Designing a minibinder against Asgard Gar1

The target is Gar1, a component of the H/ACA RNA-protein complex, from the Asgard group. The site is a patch of β-strands and adjoining loops with aromatic, polar and acidic side chains. All structures and binding effects here are inferred by computation, not observed.

Target sequence, possibly a single domain: MERERIKKLGAVEYFTDLGHAIVHDPPKLPKIGSNVVTERMEHIGKIADIFGPVKSPYVSIRIKPQYKETIEVDTTLYVIDRKPPNVRQRKKSYSHKYSKAIKK

Starting binder, 65 residues: DEFEYFYYAEEITIKVYKELIEAYNAEDVEALANLFKGFSKDIIHFFFRQMGDMDLYKEVMKKMQ

Computed backbone of the complex, before any changes:
Amino acid sequence: MERERIKKLGAVEYFTDLGHAIVHDPPKLPKIGSNVVTERMEHIGKIADIFGPVKSPYVSIRIKPQYKETIEVDTTLYVIDRKPPNVRQRKKSYSHKYSKAIKK
Amino acid sequence: DEFEYFYYAEEITIKVYKELIEAYNAEDVEALANLFKGFSKDIIHFFFRQMGDMDLYKEVMKKMQ
């Protein structure tokens, strides 16, 4: 079962001038840089930024050039949540910085 | 709950947000451009989209050139 590896992000609400897709109010906040996929498991891009109200944040997704014509408003996107690294702790410092960079 | 307006790499505090709203209500393009210095374009776009004024967004982005 793959419940912990793929988490729903939500439907694309709109696109910005950079061509980034915006999803509002995901059930769980993704990590910036996480891989984003479609229902068909196409790896279409990565989480670029998180902003807006803390209780209902917006998430921007940088879309690979080859998928810009495929992803549209109302497309449902998912994030691949990596399994906890075995003992690869040396990169987790930046993850903690990311959590602390989520400020008021 | 005002402490929960924004979080992430672009730091918007409640104080900065209030200043943005005041400049927006005044249609003060120069003030908006100054306040948005250093902000990601996605966040600037988001602000004006939420306000429903994409024409003003274009003016501000032009001023930030």

The binder meets the site with its N-terminal loop and helices 3 and 4. Each step mutates the current lead, which is initially this starting design.

1. F6S changes a binder loop residue whose backbone hydrogen-bonds to target G52. D42L replaces a helix 3 aspartate that hydrogen-bonds to target T16, H20 and S60 and touches F51. The computed result is much weaker binding, with no reliable placement of the binder. Leucine cannot make the aspartate's hydrogen bonds, a likely cause, although F6S may contribute.

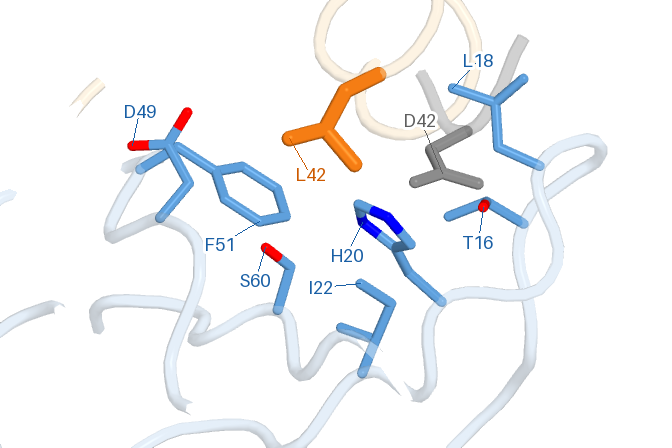
D42L near target T16, H20, F51 and S60, with the old side chain gray, the new one orange and target residues blue. Each close-up shows one of several predicted models, with close polar atoms joined by dashes; only those that persist from model to model count as bonds in the text.

2. D42G removes the same aspartate side chain, and I43N changes its neighbor, which rests against target F51. In simulations, this variant binds far less favorably than the current lead, and its position is uncertain. Glycine offers no side-chain hydrogen bonds and favors helices poorly, while asparagine puts a polar group beside an aromatic ring.

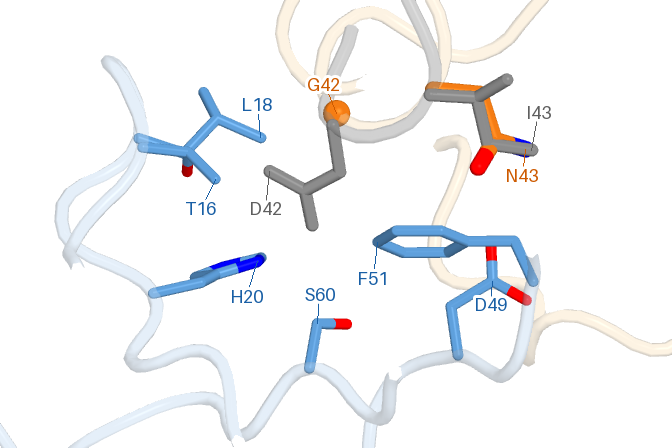
D42G and I43N laid onto the earlier pose, near target T16, H20, F51 and S60.

3. D42R reverses the aspartate's charge. F46W enlarges a helix 3 ring that lies against target F51, G52 and Y58. The interface is plausibly much less stable, and no dependable arrangement emerges. Either larger side chain may fit poorly.

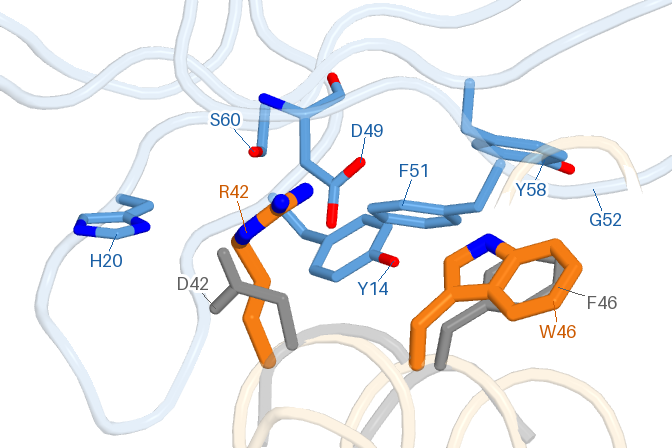
D42R and F46W laid onto the earlier pose, near target H20, F51, Y58 and S60.

4. E4Y and Y5D alter loop residues that graze target G52 and P53, with E4 also brushing V54. Predicted affinity holds roughly steady, so neither is kept. Y4 reaches target L29, while D5 has no lasting contact. This stretch of loop seems tolerant.

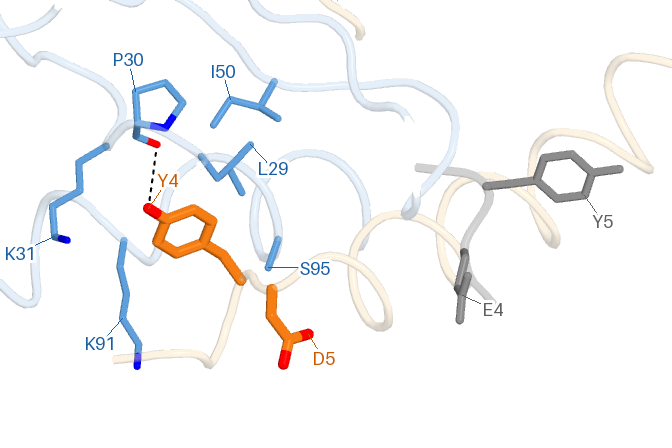
E4Y and Y5D near target L29, P30 and K31, with the old binder laid onto the new pose.

5. H45A shortens a helix 3 residue touching target Y14 and T16, and Q50E charges one that skims Y58. The pair is predicted to reduce affinity, and the binding geometry is unresolved. Lost packing at position 45 or the added negative charge could be responsible.

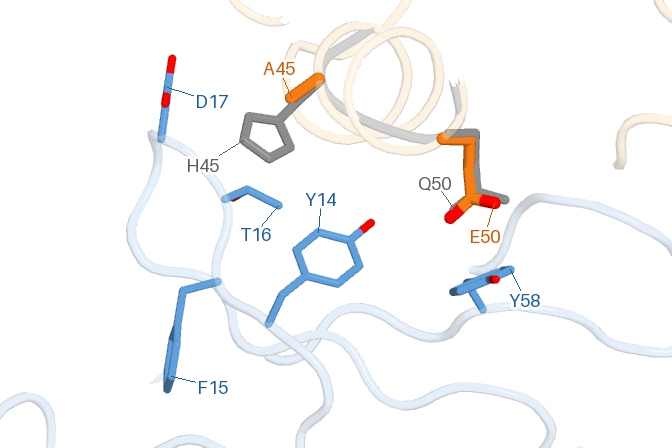
H45A and Q50E laid onto the earlier pose, near target Y14, T16 and Y58.

6. D1E and A9N change loop residues without stable contacts. E4K changes the glutamate grazing target G52 to V54, and H45L the histidine against Y14 and T16. Modelled affinity stays about level, and the current lead stands. The binder shifts: N9 hydrogen-bonds to target D49, Q50 does so to Y58, and L45 retains T16, but K41 and Y57 lose their packing against target D17. Gains may offset losses, and histidine appears replaceable at position 45.

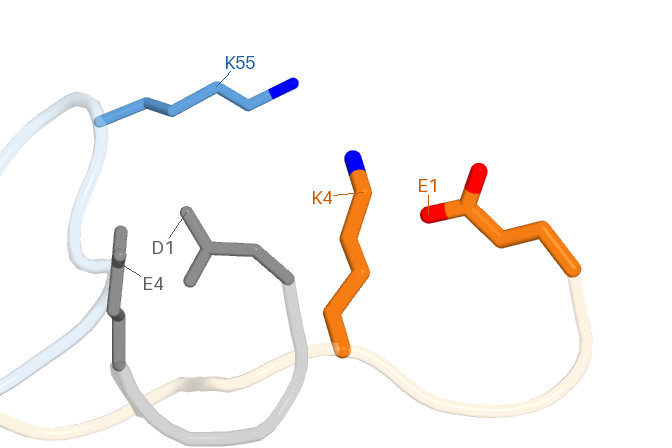
E4K and D1E with target K55, the old binder laid onto the new pose.

7. Y5F removes a hydroxyl from the residue skimming target G52 and P53. F46R replaces the ring against F51, G52 and Y58. Binding is computed to be far weaker, with no trustworthy docked structure. Position 5 has already tolerated a harsher change, so suspicion falls on arginine's charge in an aromatic patch.

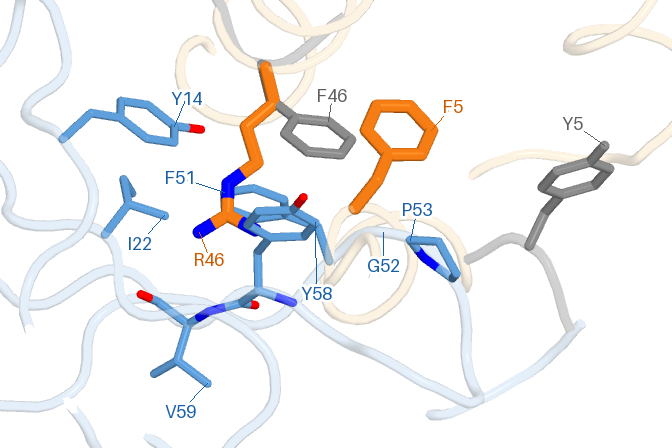
F46R and Y5F laid onto the earlier pose, near target F51, G52 and Y58.

8. F6L changes the residue backbone-bonded to target G52, and Y7F the one touching L29 and V54. The simulated variant binds about as favorably as the current lead and is not kept. In a shifted pose, L6 preserves the bond and meets target K97 and Y98, while F7 only brushes I50 and F51. A backbone bond needs no particular side chain, which may explain the tolerance.

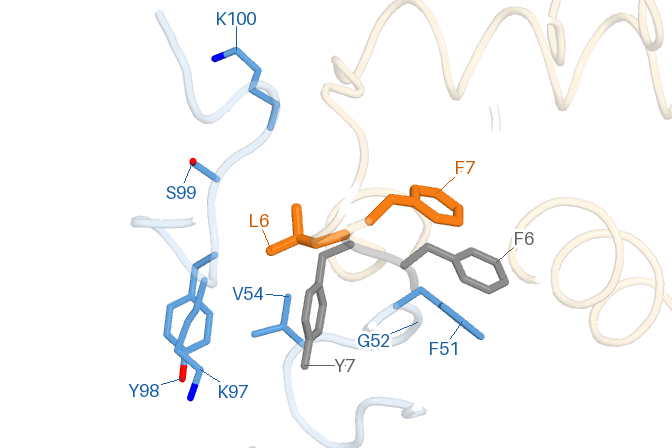
F6L and Y7F near target F51, G52, K97 and Y98.

9. D1S changes the binder's noncontacting first residue, and F46E replaces the ring beside target F51, G52 and Y58. The modelled interface is plausibly far less stable, and the binder finds no convincing position. Glutamate is the likelier cause, since burying a carboxylate against aromatic rings costs hydration.

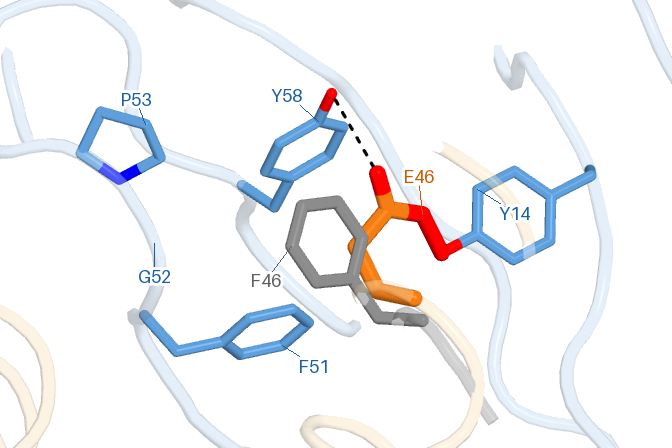
F46E near target F51, G52 and Y58.

10. I43A trims the side chain against target F51. Y57W replaces a helix 4 tyrosine that touches and hydrogen-bonds to target D17. Predicted affinity goes up, and this variant becomes the current lead. A43 still meets F51, and W57 touches D17 without the hydrogen bond. The smaller alanine may let helix 3 settle differently, though neither mutation is tested alone. In the new pose, H45 trades target Y14 for D17, K41 leaves D17, and D42 sits closer against S60 but also near the like-charged D17.

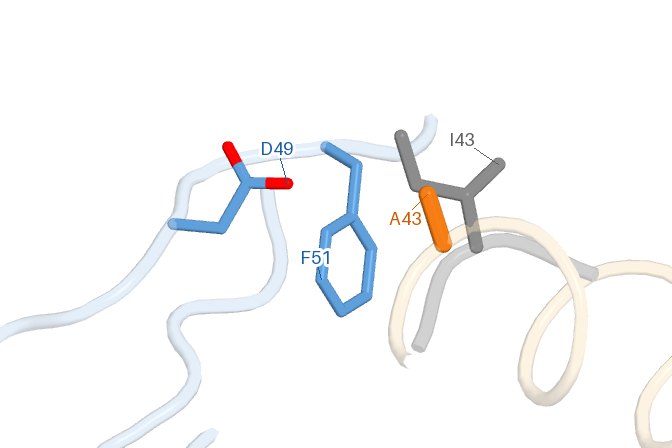
I43A beside target D49 and F51.

11. K41F replaces a helix 3 lysine touching target L18, and F46M swaps the ring against F51, G52 and Y58 for a flexible chain. Together they are predicted to reduce affinity sharply. F41 touches D17 and L18, while M46 keeps F51 and Y58 but loses G52. Despite a new hydrogen bond from binder Q50 to Y58, the result suggests that hydrophobicity alone may not replace a flat ring.

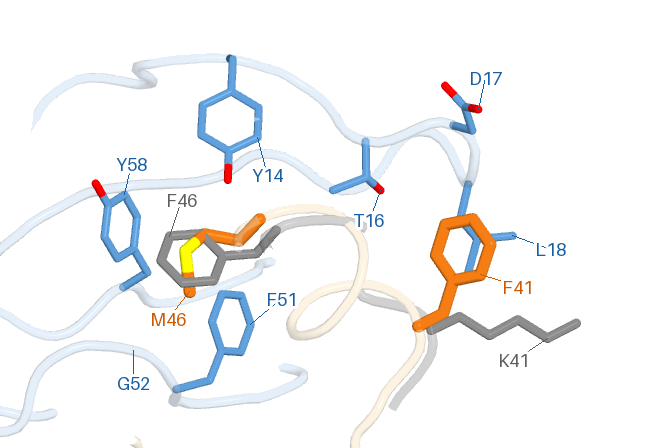
F46M and K41F near target D17, L18, F51 and Y58.

12. E4Y changes a loop residue now without steady contact, and K41R the lysine against target L18. Computed affinity rises, and both mutations are carried forward. Y4 lies against target V54, while R41 keeps L18 and forms a salt bridge with D17. Arginine's reach and charge suit this acidic spot, but the tyrosine may share the credit.

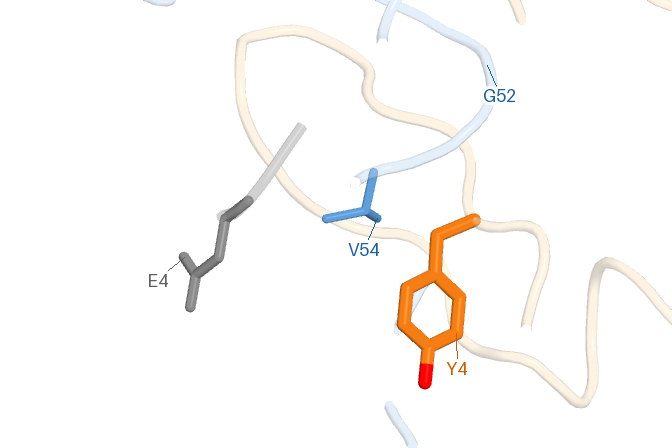
E4Y near target G52 and V54, with the old binder laid onto the new pose.

13. I21V in helix 1 and E27G in a loop change residues with no lasting target contact. Computed binding is essentially unaltered, so the current lead stays. The pose moves, but neither new residue engages the target, which probably explains the indifference.

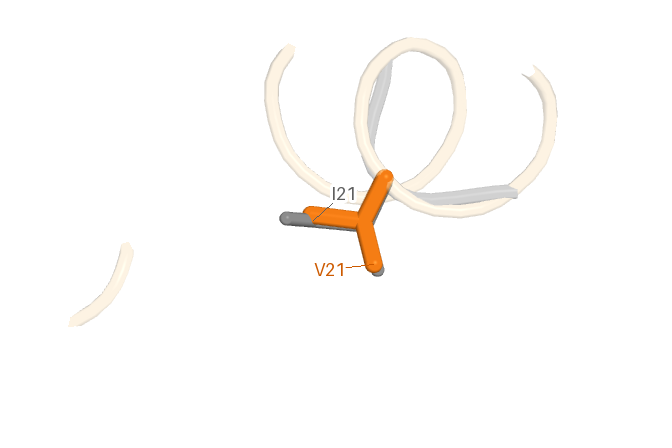
I21V, with the old binder laid onto the new pose and no target residue close enough to draw.

14. F6Y adds a hydroxyl to a ring now only skirting target D49 to G52. D42T replaces the aspartate bonded to T16, H20 and S60. In simulations, the variant binds much less favorably and cannot be placed reliably. Threonine can hydrogen-bond, but it probably lacks the reach and charge needed here.

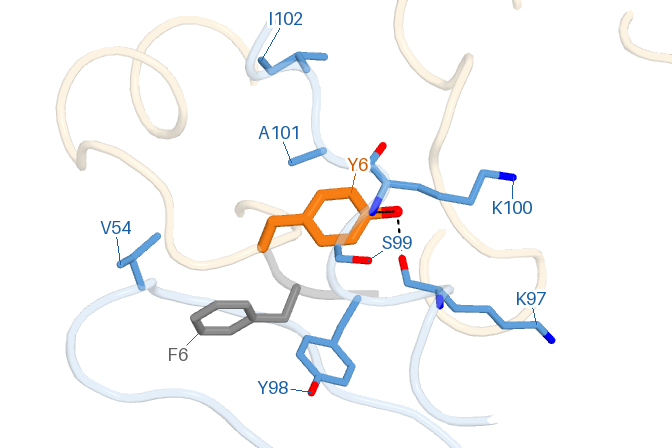
F6Y near target V54, K97 and Y98.

15. Y5F changes a loop residue currently free of steady contacts, and W57Y restores tyrosine in place of the tryptophan against target D17. The modelled interface is plausibly as stable as before, and the pair is not adopted. F5 meets target F51, Y57 regains its hydrogen bond, and binder D42 no longer crowds D17. These attractive contacts bring no clear gain.

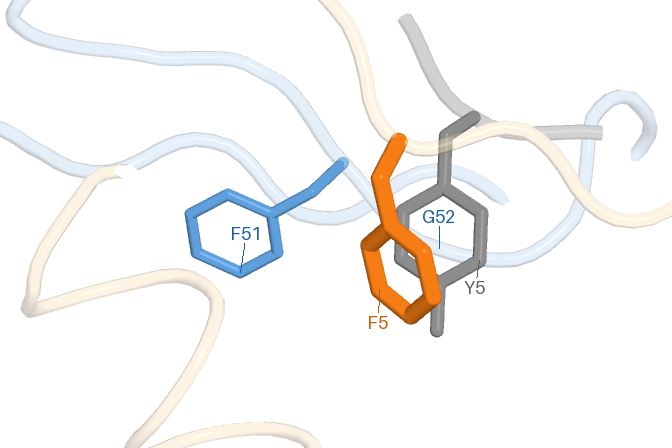
Y5F beside target F51 and G52.

16. Y7V changes a loop residue now backbone-bonded to target I50, and Y8H one grazing A48, D49 and Y98. D42T again replaces the aspartate bonded to T16, H20 and S60, while A43K lengthens the alanine against F51. Predicted affinity drops steeply, with no credible binding arrangement. Losing D42 fits the earlier pattern, though lysine may also crowd F51.

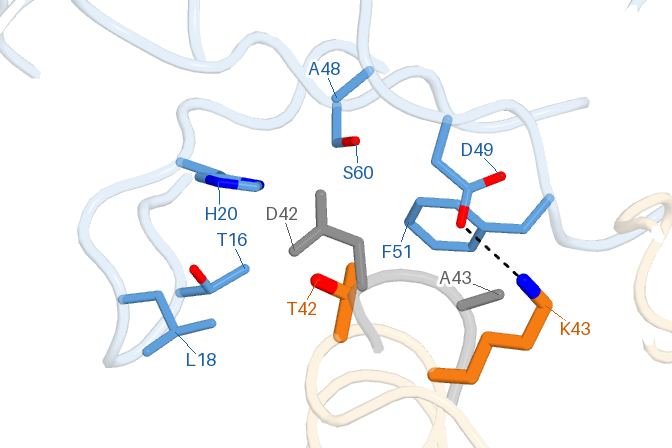
D42T and A43K near target T16, H20, F51 and S60.

17. E2P and Y5F in the loop and E22K in helix 1 change residues without steady contacts, while W57Y replaces the tryptophan against target D17. The combination is predicted to enhance affinity and becomes the current lead. F5 and Y57 make the contacts seen in step 15, so the difference points to P2, K22 or both, neither of which engages the target. Loop stiffening or altered charge might help, but the contacts do not explain the gain.

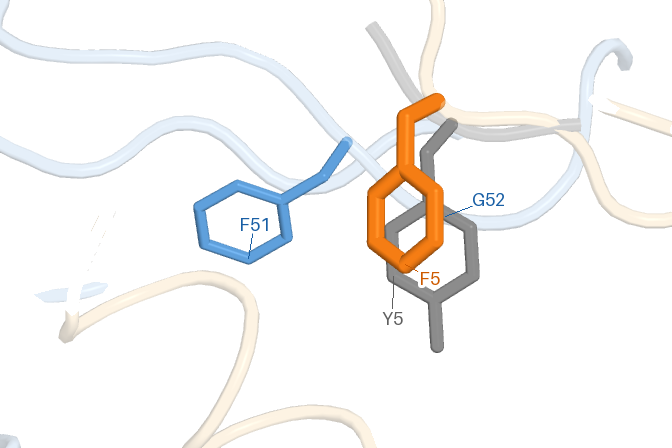
Y5F next to target F51 and G52.

18. I14E in helix 1 and N34R in helix 2 add charges at positions without steady target contact. Modelled affinity stays about level, and neither is kept. Both remain out of the interface despite a shift in pose, so they presumably have little influence.

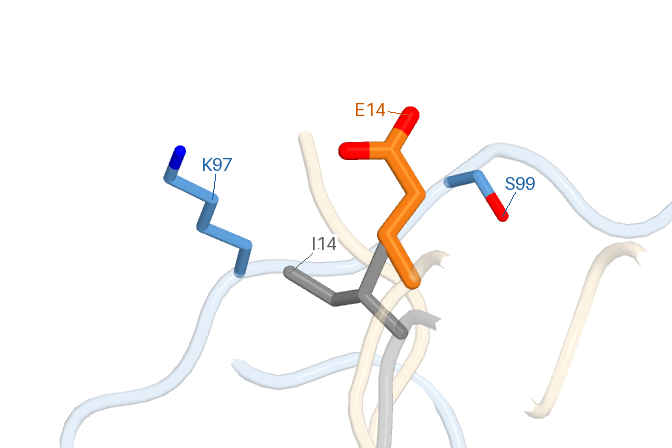
I14E near target K97 and S99, with the old binder laid onto the new pose.

19. F46M again replaces the ring against target F51, G52 and Y58. R49A removes a helix 3 arginine that salt-bridges to target E13 and touches Y14. The computed outcome is much weaker binding. M46 again misses G52, and A49 holds no contact. Both losses probably matter, but their shares cannot be separated.

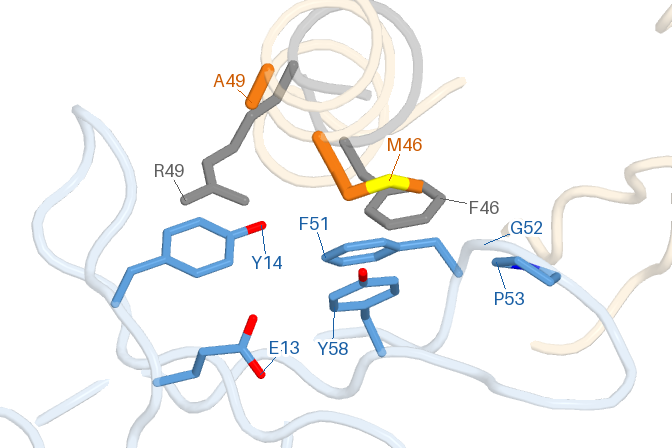
F46M and R49A near target E13, Y14, F51 and Y58.

The best design comes from step 17 and carries E2P, E4Y, Y5F, E22K, K41R and I43A. It is predicted to bind far better than the start, with a confidently modelled interface.

Final sequence: DPFYFFYYAEEITIKVYKELIKAYNAEDVEALANLFKGFSRDAIHFFFRQMGDMDLYKEVMKKMQ

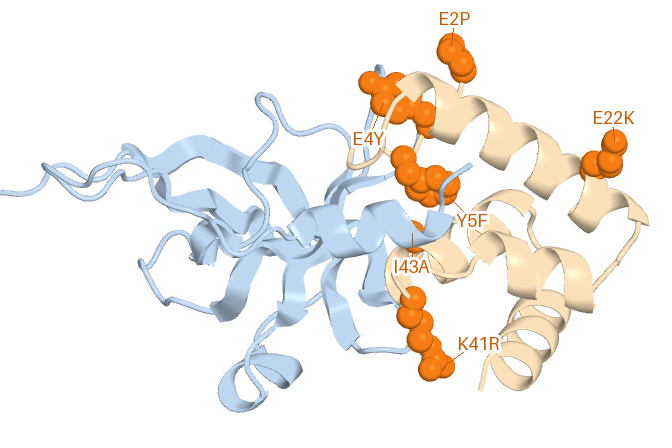
The final complex, with the target pale blue, the binder pale orange and side chains that differ from the start as orange spheres.

The predictions favor an interface carried by binder helix 3. They favor aspartate at 42, hydrogen-bonding to target T16, H20 and S60, and phenylalanine at 46, against F51, G52 and Y58. Every variant replacing either fares far worse in the models, although each also carries other mutations.

Around this core, the preferred design has arginines at 41 and 49 for target D17 and E13, a small alanine at 43 beside F51, and histidine at 45 against Y14, T16 and D17, where leucine also seems tolerable. Binder S40 hydrogen-bonds to target D49, and an aromatic residue at 57 meets D17. The more permissive N-terminal loop sets F5 against target F51 and Y7 against I32. The predictions argue against losing the carboxylate at 42, putting charge, extra bulk or a flexible chain at 46, and probably against stripping the side chains at 45 or 49.